Mutating an antibody Fv against a lactose/cellobiose IIA subunit

The target is the lactose/cellobiose-specific IIA subunit of a phosphotransferase system (PTS) from Bacilli. The site is a helical surface that mixes hydrophobic side chains with polar and acidic ones. All structures and outcomes here are computed predictions, and none has been measured.

Target sequence: MEERIFEIIIHGGNARGMAYEALEKARAGEYEEVERLLAECKSEMTLAHNTQTKLVQDEIRGDEIKISLLLIHAQDQLMTAMAEQTLILQMIDMQKEINLLKK

Starting Fv: VH: QVQLVQSGAEVKKPGASVKVSCKASGYTYRPYSINWMRQAPGQGLEWMGWILNIFGYTTYADKFQGRVTFTLDTSISTAYMELSRLRSDDTAVYYCARFQIRGGVVSPDRMIWGQGTLVTVSS VL: DVVMTQSPLSLPVTLGQPASISCRSSQSLVNDYGYNILHWYLQKPGQSPQLLIYLASNRASGVPDRFSGSGSGTDFTLKISRVEAEDVGVYYCMQAGILTVTFGQGTKLEIK

The predicted pose of the binder on its target:
């Protein structure tokens, strides 16, 4: 249980970090690296979501799931990481237009 | 390359506390843990626990629970280990190590060790 | 808690001869991604531990090919095909999971 909670935290945090790294690369015009980082970001988000889905499926089957502040925190981290990813994708698109207008 | 630089050697009396610092030389957007280990003279490596840079979550090995505290100041990229109520058998070299996990594995460039800090506890 | 057990704890070896060190864990070290989270370190006298083998079988950068790692699950082996004088030190297996890090007791390799 605790291991799955930290898996969600770590993978969600990796995805969030990769999204911000991709935005930095977009500012520098390094668009191949942007795509690589966004692909890794999606992969990490999928891993975090798969772990969360297993916990939900166990609860639906009647398995007892221990609710803790750490688990709630992990959920909050994952939801905020997903929201930030979505916003960062929009920011990258905007950055590409800004880069074109400057050169 | 990220480097971890630890504070200098210390000599303490029994009953005192010691605080060892561990400073990282770079910034990262990604989660990491700072793990603390020690090695008494002529003995093996012993894990003391870790602190995660997300919300300061800590895990202490059972042997050290109640005597050790880990803190992390992300604004200066510095982790601290404080060990209280020192005994002579706490004499050891104390190491910090930064671990990052990517894609379910820890790669060699993500397992970075500090140089070690000798703490001597003697009357 | 994962317990790591090394054998032997003391390993005197003649120069040029092979050496083998065993590491057993109380639990499988295969993570959800199929990797064995077992690493081997060498600590030379007066130095910090240095990585030799990561993920059971991969040599770290700069490690001679006379070092090899094998095993899976609970049983792991470090082999040195021909021991050299510079190989003296204490060898540790280490598991590095998300929650905990655990070391074996160490194997002191000496030239006899």
């Amino acid at each position: 249980m605790e291991e799955r909670i930290f898996e969600i935290i770590i993978h969600g945090g990796n995805a969030r970090g990769m999204a911000y790294e991709a935005l930095e690369k977009a500012r520098a015009g390094e668009y191949e690296e942007v795509e690589r980082l966004l692909a890794e970001c999606k992969s990490e988000m999928t891993l975090a979501h798969n772990t969360q889905t297993k916990l939900v499926q166990d609860e639906i089957r009647g398995d007892e799931i221990k609710i803790s502040l750490l688990l709630i925190h992990a959920q909050d981290q994952l939801m905020t990481a997903m929201a930030e990813q979505t916003l960062i994708l929009q920011m990258i698109d905007m950055q590409k237009e800004i880069n074109l207008l400057k050169k | 390359q990220v480097q971890l630089v630890q504070s200098g050697a210390e000599v303490k009396k029994p009953g005192a506390s010691v605080k060892v610092s561990c400073k990282a030389s770079g910034y990262t957007y990604r989660p990491y843990s700072i793990n603390w280990m020690r090695q008494a003279p002529g003995q093996g490596l012993e894990w003391m626990g870790w602190i995660l840079n997300i919300f300061g979550y800590t895990t202490y090995a059972d042997k050290f629970q109640g005597r050790v505290t880990f803190t992390l100041d992300t604004s200066i990229s510095t982790a601290y280990m404080e060990l209280s109520r020192l005994r002579s058998d706490d004499t050891a070299v104390y190491y910090c190590a930064r671990f990052q996990i990517r894609g379910g594995v820890v790669s060699p460039d993500r397992m970075i060790w500090g140089q070690g800090t000798l703490v001597t506890v003697s009357s | 808690d994962v317990v790591m057990t090394q054998s032997p704890l003391s390993l005197p070896v003649t120069l040029g001869q092979p050496a083998s060190i065993s590491c057993r864990s109380s639990q499988s070290l295969v993570n959800d991604y199929g990797y064995n989270i077992l690493h081997w370190y060498l600590q030379k006298p007066g130095q910090s531990p240095q990585l030799l083998i990561y993920l059971a079988s991969n040599r770290a950068s700069g490690v001679p090919d006379r070092f090899s790692g094998s095993g899976s699950g609970t049983d792991f082996t470090l082999k040195i095909s021909r021991v050299e004088a510079e190989d003296v030190g204490v060898y540790y297996c280490m598991q590095a999971g998300i929650l905990t890090v655990t070391f074996g007791q160490g194997t002191k390799l000496e030239i006899k």

Binder residues are marked HC (heavy chain) or LC (light chain) and numbered sequentially along each chain. Unmarked residues belong to the target.

The first mutant is HC Ile54→Val, in CDR-H2, where the isoleucine rests against target Ile9. The calculation has no real preference, so the starting design remains the running best. Valine still reaches Ile9, and HC Phe55 now touches it too, which suggests that the extra methyl group is dispensable.

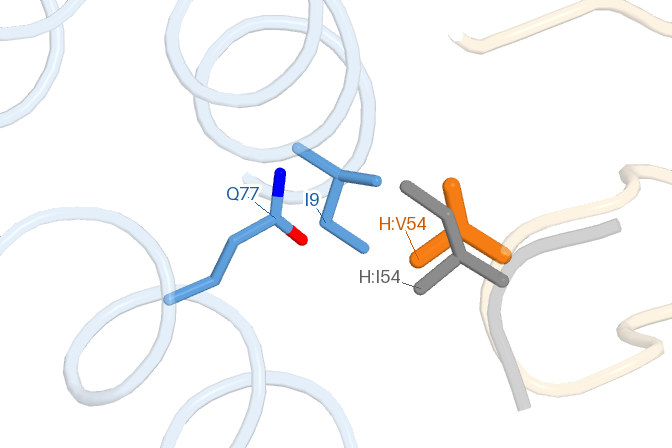
HC Ile54→Val near target Ile9 and Gln77, with the old side chain gray, the new one orange and target residues blue. These views use one predicted model apiece and draw its polar contacts as dashes; the discussion ignores those that don't recur across predictions.

Next, HC Ile54→Phe changes the same Ile9 contact, alongside HC Arg110→Asp and HC Met111→Gln at CDR-H3 positions with no steady target partner. The calculation disfavors this mutant. Phenylalanine fails to hold Ile9, and LC Tyr33 loses its hydrogen bond to His11. The ring may fit poorly, though the CDR-H3 mutations could also be responsible.

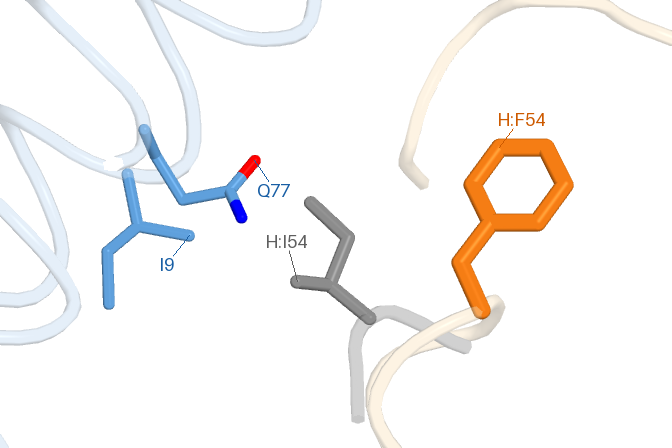
HC Ile54→Phe beside target Ile9 and Gln77.

HC Leu52→Lys is paired with LC Leu99→Tyr. The CDR-H2 leucine lies against Phe6 and Ile10, and the CDR-L3 leucine against Glu2, Glu3 and Phe6. The pair is strongly disfavored. No reliable binding geometry emerges, so new contacts cannot be read. Adding both charge and bulk around Phe6 is a plausible cause.

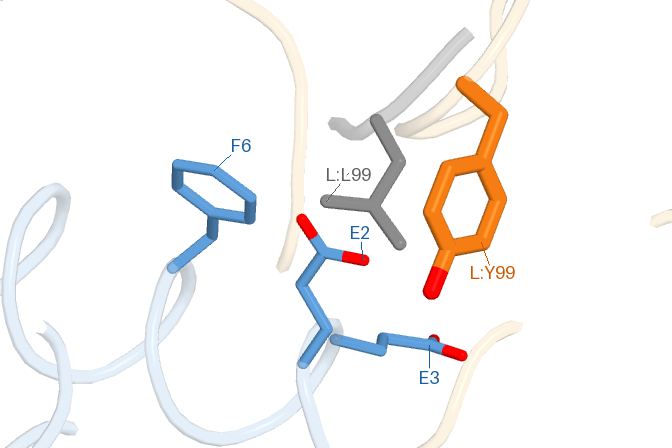
LC Leu99→Tyr with target Glu2, Glu3 and Phe6.

Another mutant combines HC Ile54→Thr, HC Arg102→Asn and LC Leu99→Ser. The isoleucine and leucine cover the Ile9 and Phe6 region, while the CDR-H3 arginine touches Met18 and forms a salt bridge with Glu40. This combination is disfavored by the calculation. Its placement is again uncertain. Small polar residues may cover the hydrophobic surface poorly, but no single mutation can be blamed.

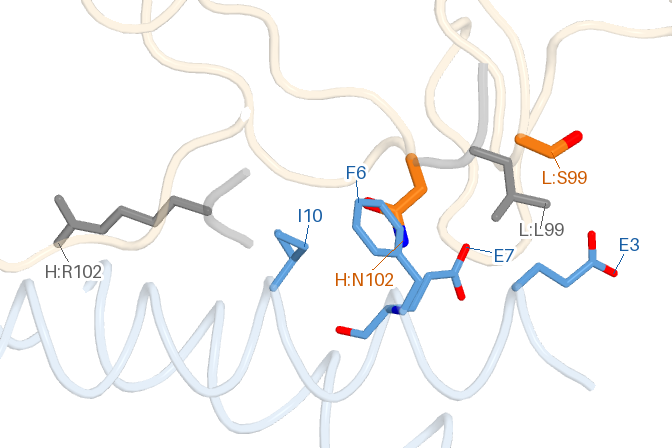
HC Arg102→Asn and LC Leu99→Ser, with the previous binder overlaid on the new pose and target Glu3, Phe6, Glu7 and Ile10 drawn.

HC Arg102→Thr comes alone. Besides contacting Met18 and Glu40, the arginine sits near the positively charged target Arg36. The calculation favors the mutant, which becomes the running best. Threonine only grazes Asn14, Met18 and Glu44, so relief of repulsion from Arg36 may outweigh the lost salt bridge. A charged residue has to be judged against all its neighbors.

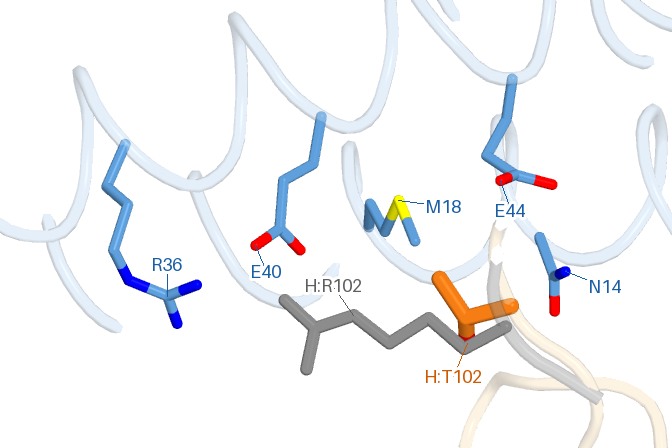
HC Arg102→Thr among target Asn14, Met18, Arg36, Glu40 and Glu44.

On that background come HC Ser33→Phe, HC Phe55→Tyr and HC Phe99→Tyr. Of the old residues, only HC Phe55 in CDR-H2 steadily touches the target, at His73 and Gln77. The set is favored, and all three mutations carry forward. HC Phe33 in CDR-H1 now meets Ile10, HC Leu52 regains its contact there, and HC Tyr55 adds a hydrogen bond to Gln77. HC Tyr99 has no steady partner. Better burial of Ile10 is a reasonable explanation, although the mutations are not separated here.

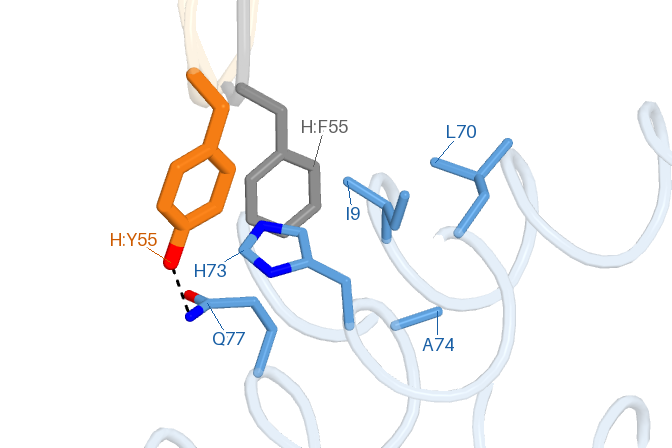
HC Phe55→Tyr with target Ile9, Leu70, His73, Ala74 and Gln77.

HC Tyr55→Leu then replaces the ring that lies against His73 and hydrogen bonds to Gln77. The calculation is indifferent, and tyrosine stays. Leucine keeps only the His73 contact, implying that the bond to Gln77 contributes little.

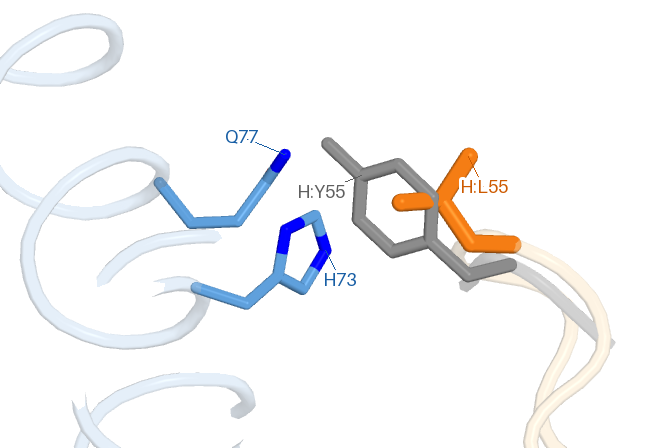
HC Tyr55→Leu beside target His73 and Gln77.

HC Thr28→Ser alters a CDR-H1 residue with no lasting target contact. It is neither favored nor disfavored, and is not kept. Serine makes no contact either, which probably explains the tie.

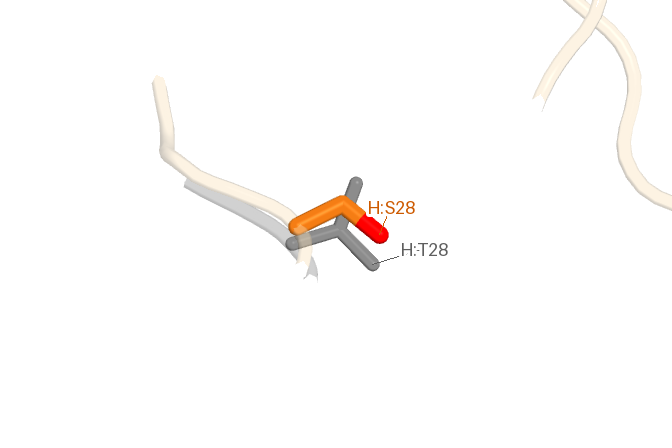
HC Thr28→Ser, with no target residue close enough to draw.

The next mutant carries HC Tyr29→Leu, HC Arg30→His and HC Ile101→Gln. In CDR-H1, the tyrosine spans Gly17, Tyr20, Glu21 and Glu24, hydrogen bonding to the last, while the arginine touches Met18 and forms salt bridges with Glu21 and Glu40. The CDR-H3 isoleucine bonds to Asn14 through its backbone. The calculation strongly disfavors the result. Glutamine preserves the backbone bond, but leucine reaches only Tyr20, and LC Ile98 loses Glu3. Histidine hydrogen bonds to Asn14 and Glu21, which apparently cannot make up for the lost salt bridges and aromatic coverage.

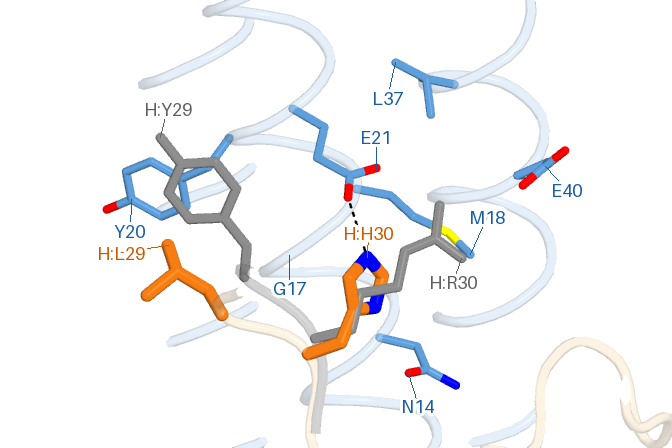
HC Arg30→His and HC Tyr29→Leu near target Asn14, Met18, Tyr20, Glu21 and Glu40.

HC Pro31→Val, HC Tyr55→Gln and LC Tyr33→Val are tried together. The proline sits over Ile10, Gly13 and Asn14, and HC Tyr55 meets His73 and Gln77. LC Tyr33, in CDR-L1, bonds to His11 and touches Leu47. This mutant is disfavored by a wide margin. HC Val31 keeps the proline's contacts and adds a backbone bond to Asn14, but HC Gln55 merely brushes Ile9 and LC Val33 loses the target. HC Leu52 and HC Tyr57 also lose hydrophobic contacts, so the cost may reflect a general loosening.

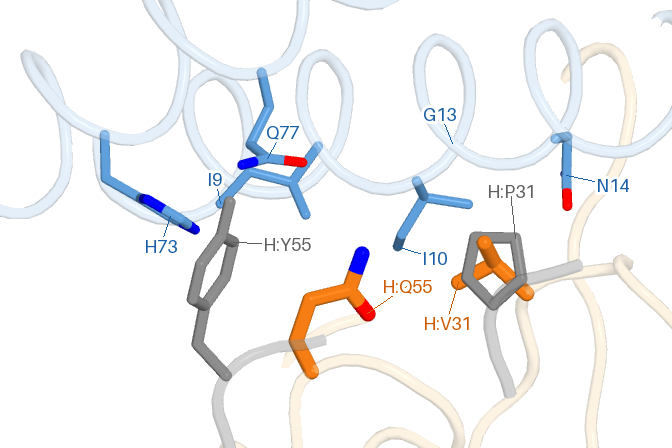
HC Pro31→Val and HC Tyr55→Gln with target Ile9, Ile10, Gly13, Asn14, His73 and Gln77.

HC Tyr29→Phe and HC Arg30→Asn revisit the residues facing Glu21, Glu24 and Glu40, joined by HC Gly103→Asn, where the backbone bonds to Glu44. The calculation heavily disfavors them. Phenylalanine retains the packing without the Glu24 hydrogen bond, HC Asn30 makes only glancing contacts, and LC Tyr33 loses its His11 bond. HC Asn103 keeps the backbone bond and adds contacts with Ser43 and Leu47. Both mutants lacking HC Arg30 fare badly, which points to its charge, but both also change HC Tyr29.

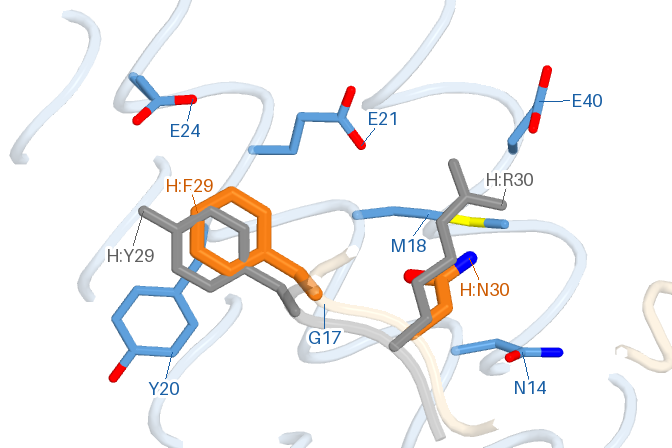
HC Tyr29→Phe and HC Arg30→Asn near target Met18, Tyr20, Glu21, Glu24 and Glu40.

HC Tyr57→Trp enlarges a CDR-H2 ring that rests on Phe6 and Leu70. It is disfavored by the calculation. Tryptophan keeps those partners and adds Ile9, so the contacts do not explain the result.

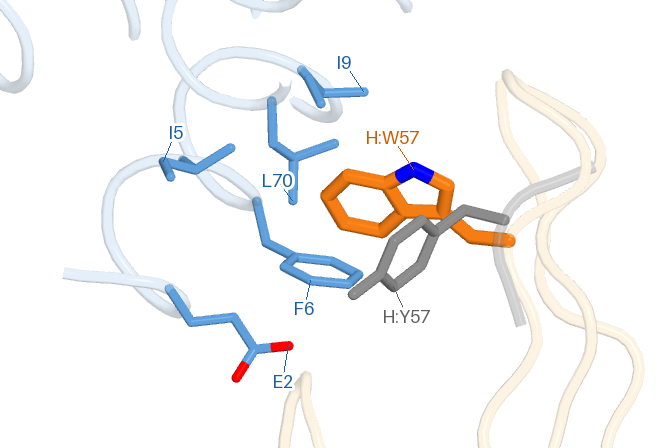
HC Tyr57→Trp among target Glu2, Ile5, Phe6, Ile9 and Leu70.

HC Tyr57→Asp instead puts a short acid in that spot by Phe6 and Leu70. The calculation disfavors this too. Aspartate touches only Phe6, and HC Arg30 loses its bridge to Glu40. A carboxylate probably suits this nonpolar patch poorly, and the tryptophan result suggests that shape matters as well.

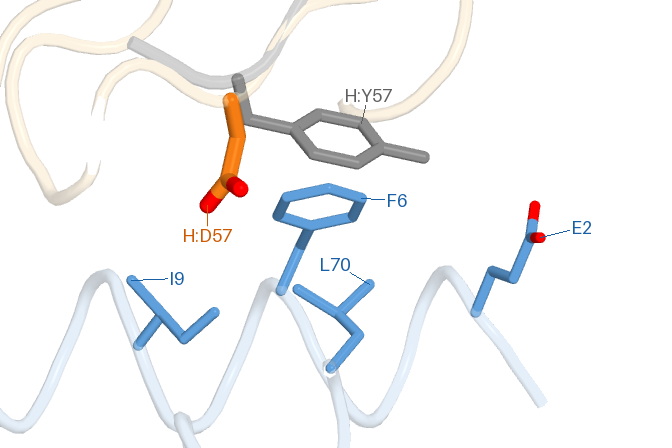
HC Tyr57→Asp with target Glu2, Phe6, Ile9 and Leu70.

HC Val105→Ala and HC Arg110→Gly shrink CDR-H3 residues that have no steady contact with the target. Favored by the calculation, the pair enters the running best. Neither new residue engages the target, but LC Tyr33 gains packing and a hydrogen bond with Glu7. The effect may be indirect, perhaps through loop shape or the way the chains sit together.

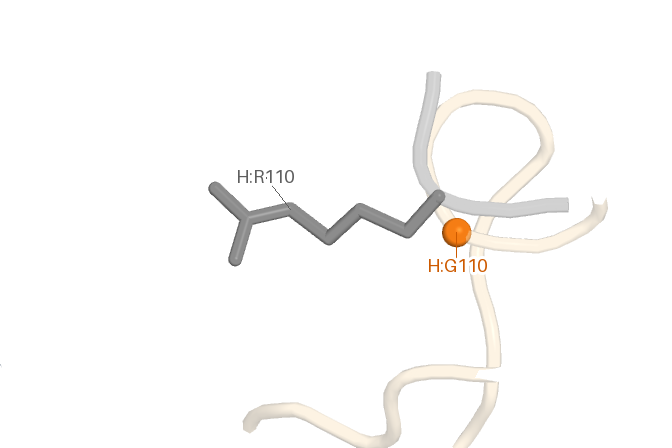
HC Arg110→Gly, with no target residue near enough to show.

HC Leu52→Lys now appears by itself, replacing the leucine against Phe6 and Ile10. It is strongly disfavored. Lysine keeps Phe6 but loses Ile10, while HC Arg30 lets go of Glu40 and HC Tyr55 of Gln77. Burying a charge in the hydrophobic patch likely unsettles the wider interface, and this could also account for the earlier mutant containing this lysine.

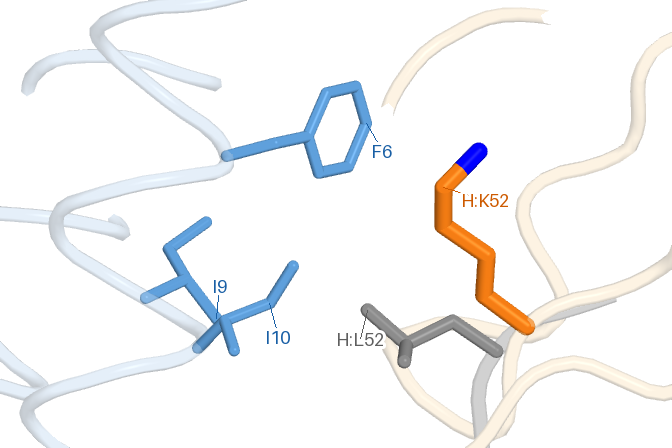
HC Leu52→Lys beside target Phe6, Ile9 and Ile10.

HC Tyr55→Ser puts a small side chain where the ring meets His73 and Gln77. The calculation rates the two about equally, so the running best stands. Serine touches His73, and LC Tyr33 gains packing against His11. As with leucine, the Gln77 bond appears optional.

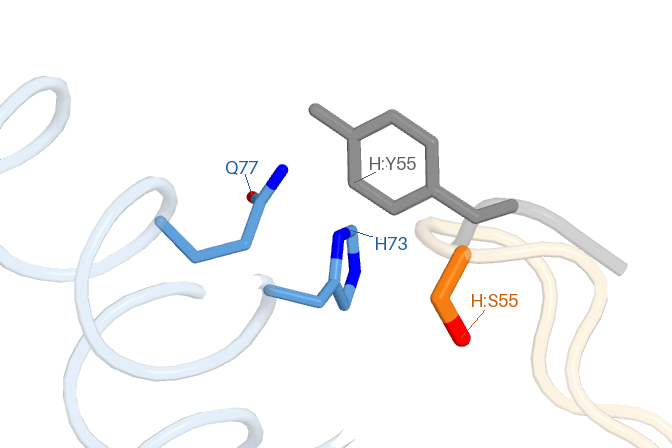
HC Tyr55→Ser with target His73 and Gln77.

The overall best carries HC Ser33→Phe, HC Phe55→Tyr, HC Phe99→Tyr, HC Arg102→Thr, HC Val105→Ala and HC Arg110→Gly. The calculation strongly favors it over the start, and its interface is predicted with confidence.

Final Fv: VH: QVQLVQSGAEVKKPGASVKVSCKASGYTYRPYFINWMRQAPGQGLEWMGWILNIYGYTTYADKFQGRVTFTLDTSISTAYMELSRLRSDDTAVYYCARYQITGGAVSPDGMIWGQGTLVTVSS VL: DVVMTQSPLSLPVTLGQPASISCRSSQSLVNDYGYNILHWYLQKPGQSPQLLIYLASNRASGVPDRFSGSGSGTDFTLKISRVEAEDVGVYYCMQAGILTVTFGQGTKLEIK

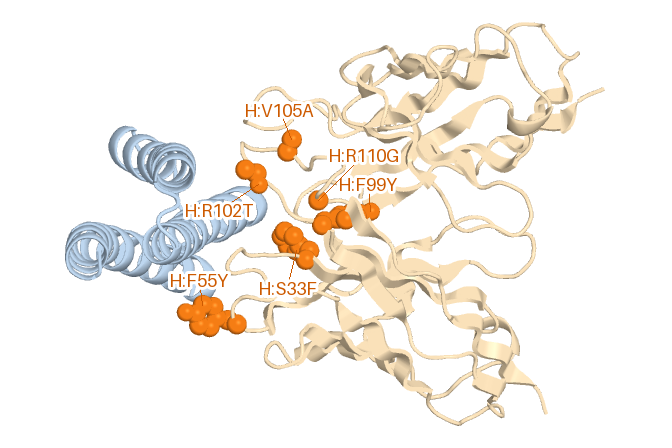
The final complex, with the target pale blue, the binder pale orange and side chains that differ from the start as orange spheres.

For this target, the predictions favor uncharged, well-fitting cover over Phe6, Ile9, Ile10 and Leu70. It comes from HC Pro31, HC Phe33, HC Trp50, HC Leu52, HC Ile54 and HC Tyr57, with LC Ile98 and LC Leu99. Single mutations most directly support leucine at HC 52 and tyrosine at HC 57. HC 54 also accepts valine, and HC 55 accepts leucine or serine.

Around that patch, the predictions favor keeping HC Arg30 opposite Glu21 and Glu40, HC Tyr29 by Glu24, and LC Tyr33 by Glu7 and His11, although this evidence comes from combined mutations. In CDR-H3, they favor smaller side chains at HC 102 and at HC 105 and HC 110 together, with the loop's backbone bonding to Asn14 and Glu44. They argue against charge on the hydrophobic patch, a positive residue close to Arg36, and assuming that extra contacts mean better predicted binding.